# Reading a nanobody interface on RelE1

The nanobody covers a largely helical surface of the bacterial toxin RelE1, where aliphatic side chains, a proline and tyrosines lie among charged residues, most of them acidic.

Target sequence: MRINWSPEARSDLREMVIYLSDKNPYAAEALYERIETAATELTDNPYIGRPGRVPGTRELVITNTSYILPYQISQDRIEILRIYHGARKWPEQFD

Starting nanobody: EVQLVESGGRLVRTGGSLRLSCAASGSISGVSLLGWFRQAPGKEREVVALIILRLDIPWHADFVKGRFTISRDNAKNTVYLQMNSLKPEDTAVYYCAAIYVLTGIEYWGQGTQVTVSS

Folding the sequences together gives this model.
Amino acid sequence: MRINWSPEARSDLREMVIYLSDKNPYAAEALYERIETAATELTDNPYIGRPGRVPGTRELVITNTSYILPYQISQDRIEILRIYHGARKWPEQFD
Amino acid sequence: EVQLVESGGRLVRTGGSLRLSCAASGSISGVSLLGWFRQAPGKEREVVALIILRLDIPWHADFVKGRFTISRDNAKNTVYLQMNSLKPEDTAVYYCAAIYVLTGIEYWGQGTQVTVSS
């Protein structure tokens, strides 16, 4: 199973790194690595995330952080849709 | 493994400018942060400027913002520190470092002395 990051998720990741690195570049890079590692685990365990708030999606909660990755499972891949900080308003649908 | 060699440190007058270079040899594949630290006598080592290599994003500590600029030559695996408006407080040994944040592994150069006179 392959993992794919949507354009929106790639943009979210870059913005997160820029924002956090202004305060602490070590923490920003550590969080980046942690998010990528957690997302990569979905290729072996696609259903470890909880059912998502948006129908047809699941949510991977990044342990000991407020970050959540909504994702979709298809026949041959995992699509990471966004990277959200937990209290943010969520859309009715991703697209 | 990464080996780092700094150069360019010297004596300079207050208000002067200096450019430090760090040549990285070996594979930098997987390095998270690459950049510059400094240590003045009797003080703790402190971060000066870093490049977040994954996204090629520069970062500068507040005490050097507007005065120092980190840059990189990807073709030569070389990182630079352009230091302007130097102050006596900038006197320190400047170290180049390559840091693997996930594993905690760090590679350090021998350092280059920068001395800023009144």

All structures here are computed, and the effect of each change is inferred from those predictions rather than measured. Residues are numbered sequentially along each chain, not by an antibody scheme. Each mutant is made from the running best and compared with it, and its changes carry forward only if it takes that place.

## The loops around target P25 and E29

Problem: Binder L33 in CDR1 rests on target Y26, and binder V101 in CDR3 on target E29 and A30. What do L33R and V101R do together?

Solution: Predicted binding is far weaker, and the mutant cannot be placed reliably on the target. Long, charged side chains may fit poorly here despite the nearby acids, though neither change can be blamed alone.

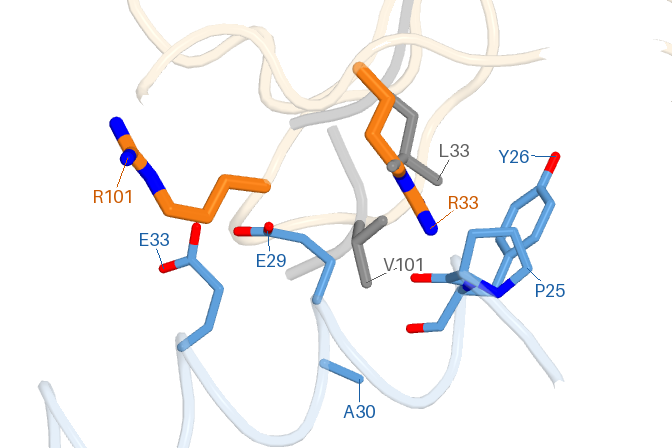
L33R and V101R are laid onto the earlier pose near target Y26, E29 and A30, with old side chains gray, new ones orange and target residues blue. These views use one predicted model apiece and draw its polar contacts as dashes; a bond that most other predictions lack is treated as absent in the text.

Problem: Binder R54 in CDR2 forms salt bridges with target E29, E33 and E36 and leans on Y32. How does R54Y fare?

Solution: The change is expected to reduce affinity. No dependable arrangement emerges, so a poor fit for the rigid ring is only a guess.

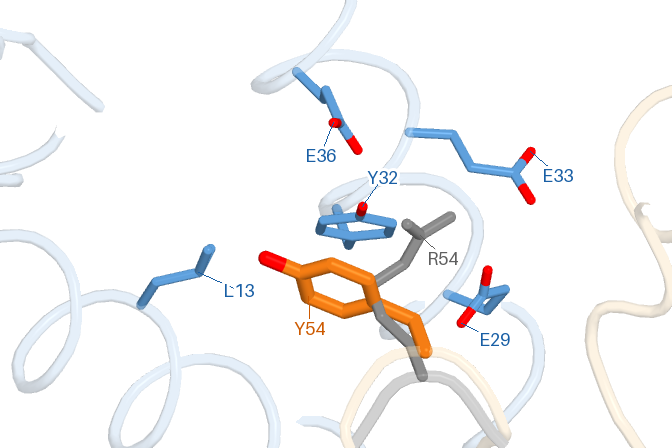
R54Y is shown with target E29, Y32, E33 and E36.

Problem: Binder W59 in CDR2 hydrogen-bonds to the backbone of target S21 and covers D22 and P25. What follows from W59L?

Solution: Predicted binding is reduced, and the binding geometry becomes uncertain. Leucine has neither the broad ring nor its NH donor, and either loss could matter.

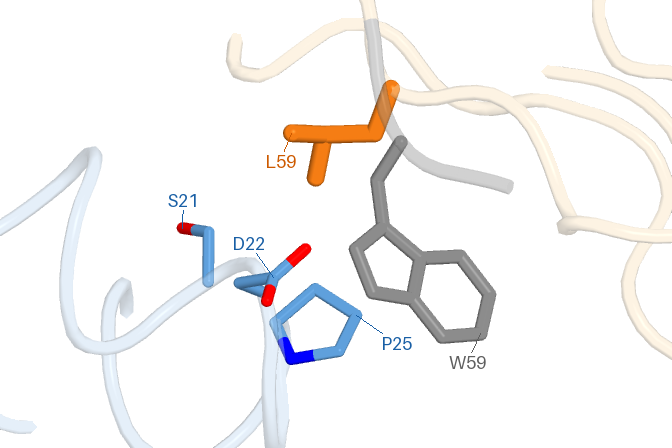
W59L is shown with target S21, D22 and P25.

Problem: Binder L50 in CDR2 sits against target P25. What does L50V do?

Solution: Predicted binding is weaker, with no trustworthy placement. The shorter valine may not reach the proline ring.

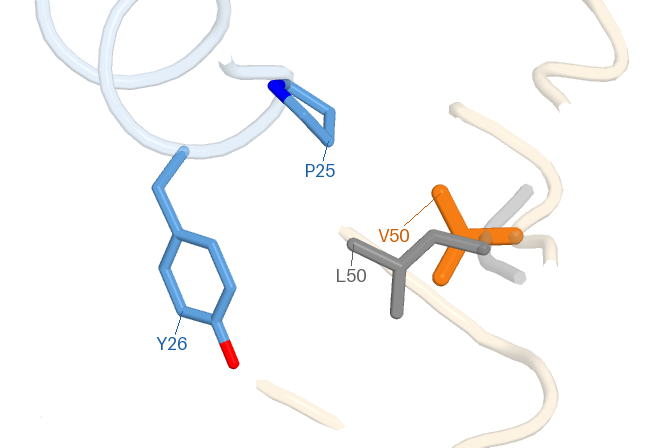
L50V appears beside target P25 and Y26.

## Target Y26 and the acidic patch

Problem: Binder G104 and E106 in CDR3 make no consistent contact with the target. What happens with G104N and E106H?

Solution: Predicted binding is improved, and this mutant becomes the running best. H106 lies against target Y26 and hydrogen-bonds to it, N104 grazes it, and binder V101 now reaches it too. Enclosing this tyrosine probably helps, although the two changes are not tested separately.

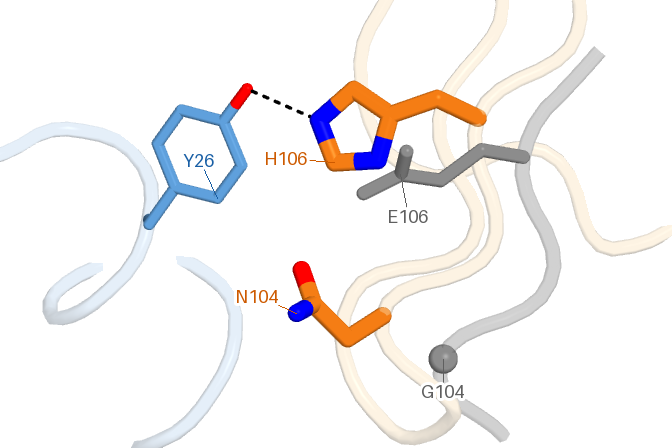
G104N and E106H are shown with target Y26.

Problem: Binder R54 still pairs with target E29, E33 and E36 and touches Y32. What does the charge reversal R54D do?

Solution: It is expected to enhance affinity, and joins the running best. D54 gives up the salt bridges but stays against target Y32 and adds a hydrogen bond to it. Exposed salt bridges often contribute little, so a short polar contact may suit this spot better, even among acids.

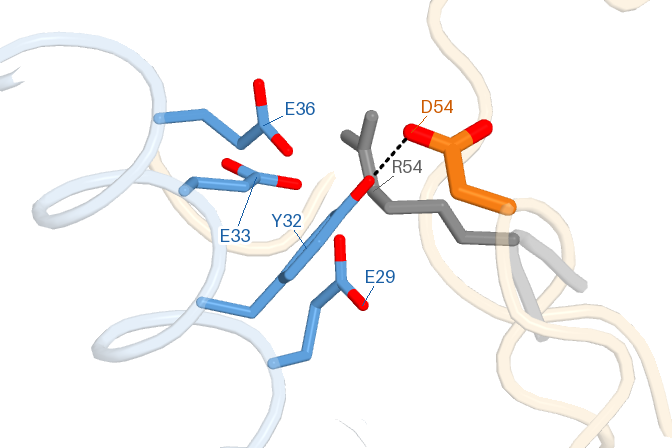
R54D appears with target E29, Y32, E33 and E36.

Problem: Binder S32 in CDR1 touches target E29 and hydrogen-bonds to E33. How does S32R compare?

Solution: Predicted binding is essentially unchanged, so serine stays. R32 forms salt bridges with target E29, E33 and E36, but binder D54 now lies near target E36, and binder W59 leaves target D22. The gains and costs may cancel.

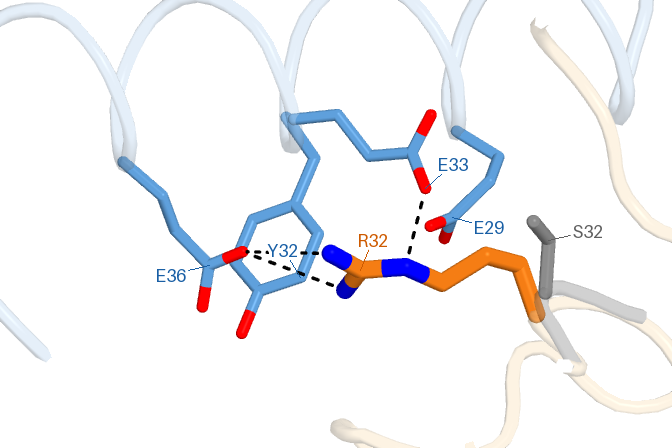
S32R is shown with target E29, E33 and E36.

Problem: Binder V101 nestles among target Y26, E29 and A30. What comes of V101Y?

Solution: Predicted binding is greatly reduced. Y101 touches target E29, A30 and E33 but not Y26, while binder L102 loses target A30 and E33, and binder D54 nears the like-charged E33. The ring seems too large to fit without disturbing its neighbours.

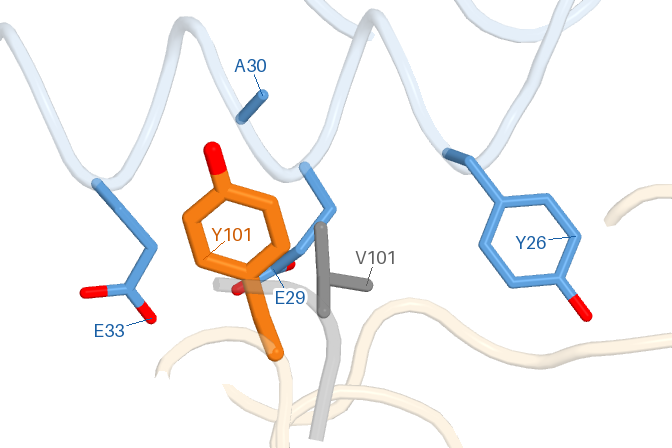
V101Y appears among target Y26, E29, A30 and E33.

## CDR2 around target V17

Problem: Binder D54 hydrogen-bonds to target Y32. Binder L55 lies on target V17 and Y32, and its backbone hydrogen-bonds to R14. What do D54Y and L55T do together?

Solution: The pair is expected to reduce affinity. Y54 contacts target L13, V17 and Y32, with a backbone hydrogen bond to E29, while T55 keeps only V17. Binder I57 loses target R14 and V17, and binder W59 loses its hydrogen bond. The loop may settle less favorably despite some new contacts nearby, and either change could be responsible.

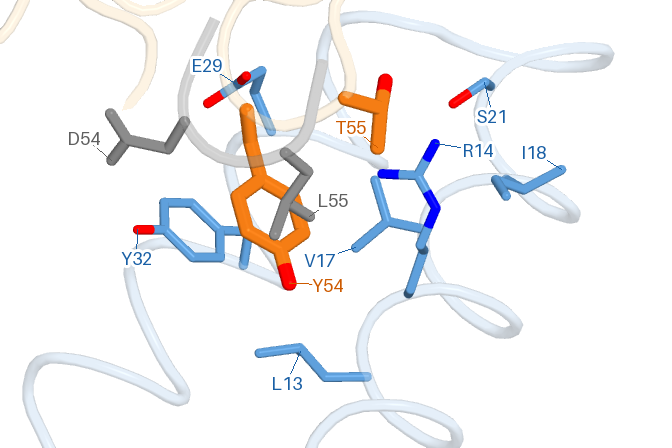
D54Y and L55T are shown with target L13, R14, V17, E29 and Y32.

Problem: Binder I52 in CDR2 only brushes target V17, S21 and E29. What is the effect of I52F?

Solution: Predicted binding is stronger, and F52 enters the running best. The ring presses against all three residues and also reaches target P25 and A28. It likely fills space that isoleucine leaves open, outweighing lost contacts of binder L33 with target Y26 and binder W59 with target D22.

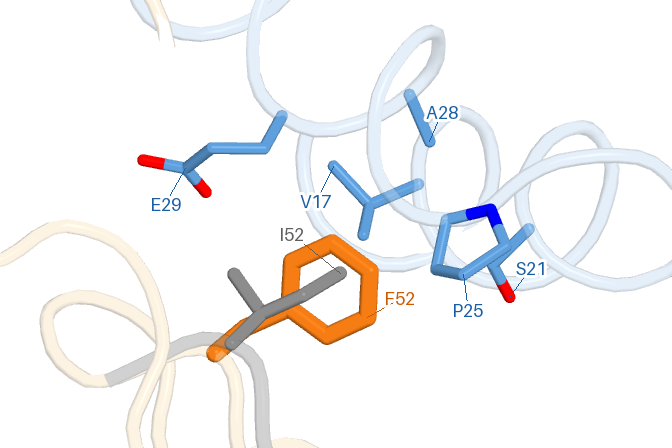
I52F appears with target V17, S21, P25, A28 and E29.

## The target stretch from S21 to A30

Problem: Binder L33 now rests on target E29. How does L33T fare?

Solution: Predicted binding is much weaker. T33 hardly reaches E29, and binder S32, F52 and H106 lose contacts with target E33, A28 and Y26, respectively. Leucine may help position all three loops.

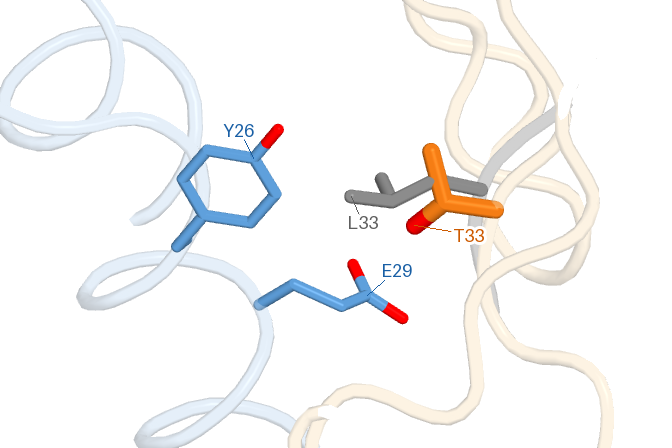
L33T is shown beside target Y26 and E29.

Problem: Binder V101 contacts target Y26, E29 and A30. What does V101G do?

Solution: This change is expected to reduce affinity sharply. G101 retains just a glancing contact with target E29. Glycine probably leaves a gap and makes the loop more flexible.

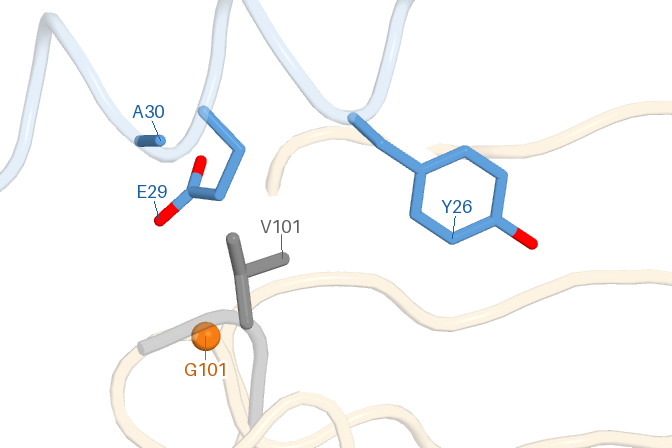
V101G appears with target Y26, E29 and A30.

Problem: Binder W59 now covers target S21 and P25, still hydrogen-bonding to the S21 backbone. What happens with W59N?

Solution: Predicted binding drops steeply, and the mutant's position on the target is unclear. Asparagine can donate a hydrogen bond but, like leucine, is much smaller than tryptophan, suggesting that the ring's reach and surface matter.

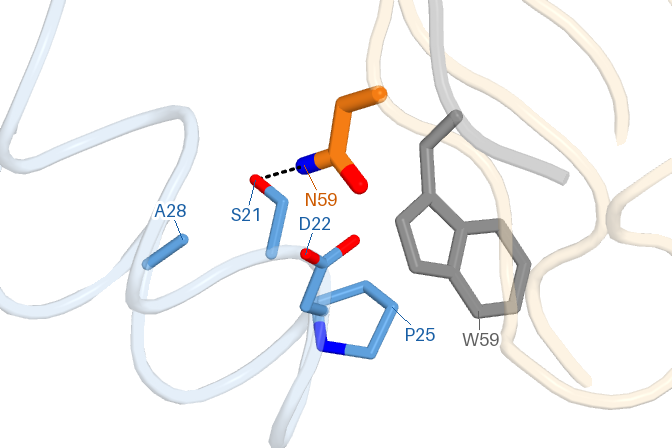
W59N is shown with target S21, D22 and P25.

Problem: Binder I99 in CDR3 lies against target Y26. What follows from I99P?

Solution: Predicted binding is far weaker. P99 still touches Y26, but contacts shift elsewhere: binder S32 and V101 lose target E29, while binder Y100 gains it. Proline restricts the backbone and lacks an amide NH, so it may distort the base of the loop.

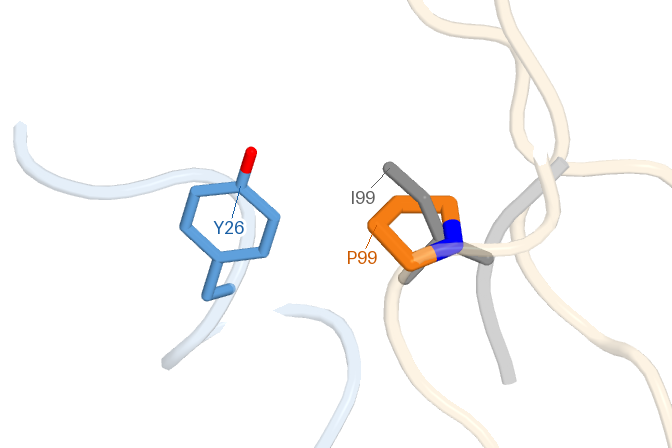
I99P appears beside target Y26.

## The flanks and center of the site

Problem: Binder L55 covers target V17 and Y32, with its backbone hydrogen-bonded to R14. How does L55Q compare?

Solution: A large loss of affinity is predicted, and no convincing complex emerges. A polar amide is probably a poor partner for the valine and the tyrosine ring.

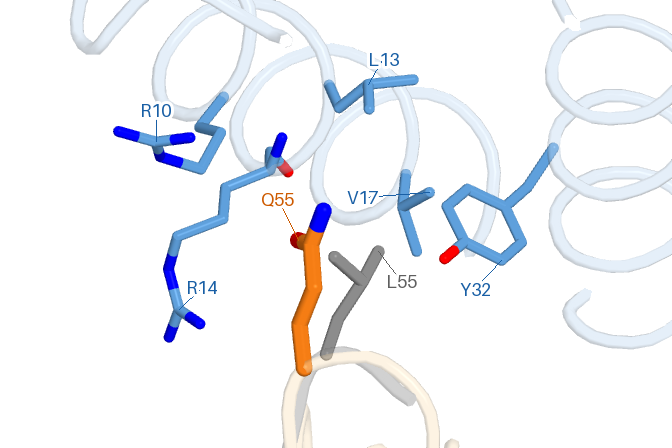
L55Q is laid onto the earlier pose near target R14, V17 and Y32.

Problem: Binder I57 in CDR2 touches target R14, V17 and I18. What does I57W do?

Solution: Predicted binding is reduced. W57 contacts only target I18, perhaps because its bulky ring cannot settle where isoleucine does.

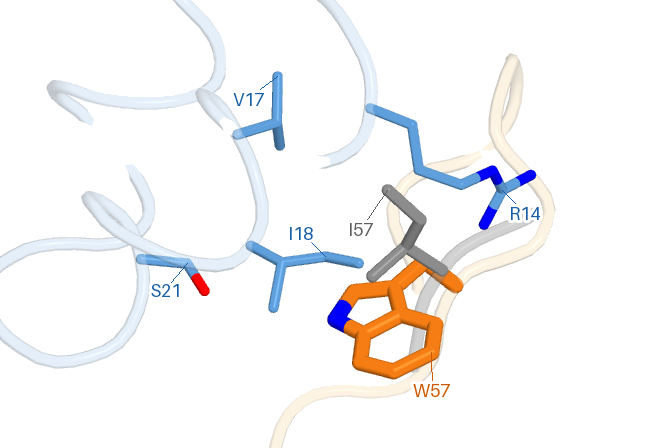
I57W is shown with target R14, V17 and I18.

Problem: Binder L102 in CDR3 rests on target A30 and E33. What comes of L102K?

Solution: Predicted binding is about the same, and leucine stays. K102 merely skims target E33 and forms no salt bridge. The leucine's contacts appear to contribute little.

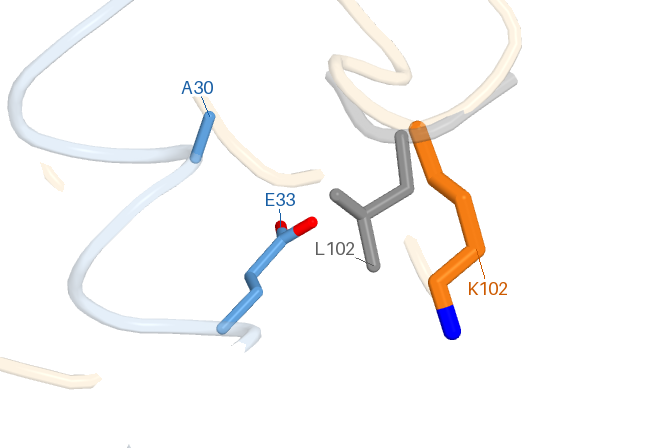
L102K appears with target A30 and E33.

Problem: Binder F52 spans target V17, S21, P25, A28 and E29. What is the effect of F52L?

Solution: The change is expected to reduce affinity greatly. L52 keeps only target S21 and E29, and binder W59 no longer lies against S21. Like isoleucine, leucine seems too small to fill this space.

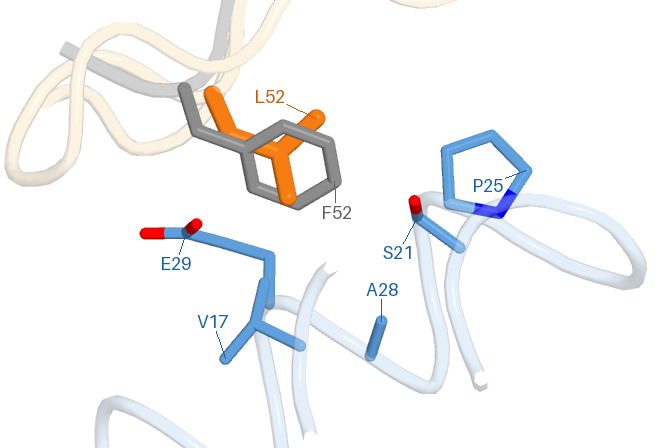
F52L is shown with target V17, S21, P25, A28 and E29.

## The whole interface

The best design carries I52F, R54D, G104N and E106H. Its interface is modelled with confidence, and its predicted binding is far stronger than that of the starting nanobody.

Final sequence: EVQLVESGGRLVRTGGSLRLSCAASGSISGVSLLGWFRQAPGKEREVVALIFLDLDIPWHADFVKGRFTISRDNAKNTVYLQMNSLKPEDTAVYYCAAIYVLTNIHYWGQGTQVTVSS

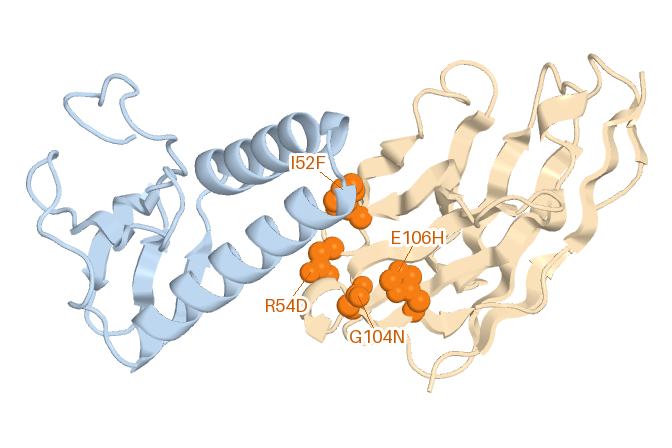
The final complex shows the target in pale blue and the binder in pale orange, with side chains that differ from the start as orange spheres.

At the center, the predictions favor aromatic binder residues: F52 across target V17, S21, P25, A28 and E29, and W59 over S21 and P25, with binder L50 alongside. Toward target V17 and Y32, they favor aliphatic side chains at binder positions 55 and 57, and a short hydrogen-bonding aspartate at 54. Around target Y26 and E29, they favor binder L33, I99 and a compact V101, plus H106 and N104, which are tested only as a pair.

The predictions argue against shrinking binder positions 33, 50, 52 or 59, and against glutamine at 55, tryptophan at 57, proline at 99, and glycine or tyrosine at 101. Positive charge at binder positions 32, 54 or 102 brings no predicted advantage. Acidic as this surface is, the predictions favor close-fitting nonpolar side chains and a few well-placed hydrogen bonds over added salt bridges.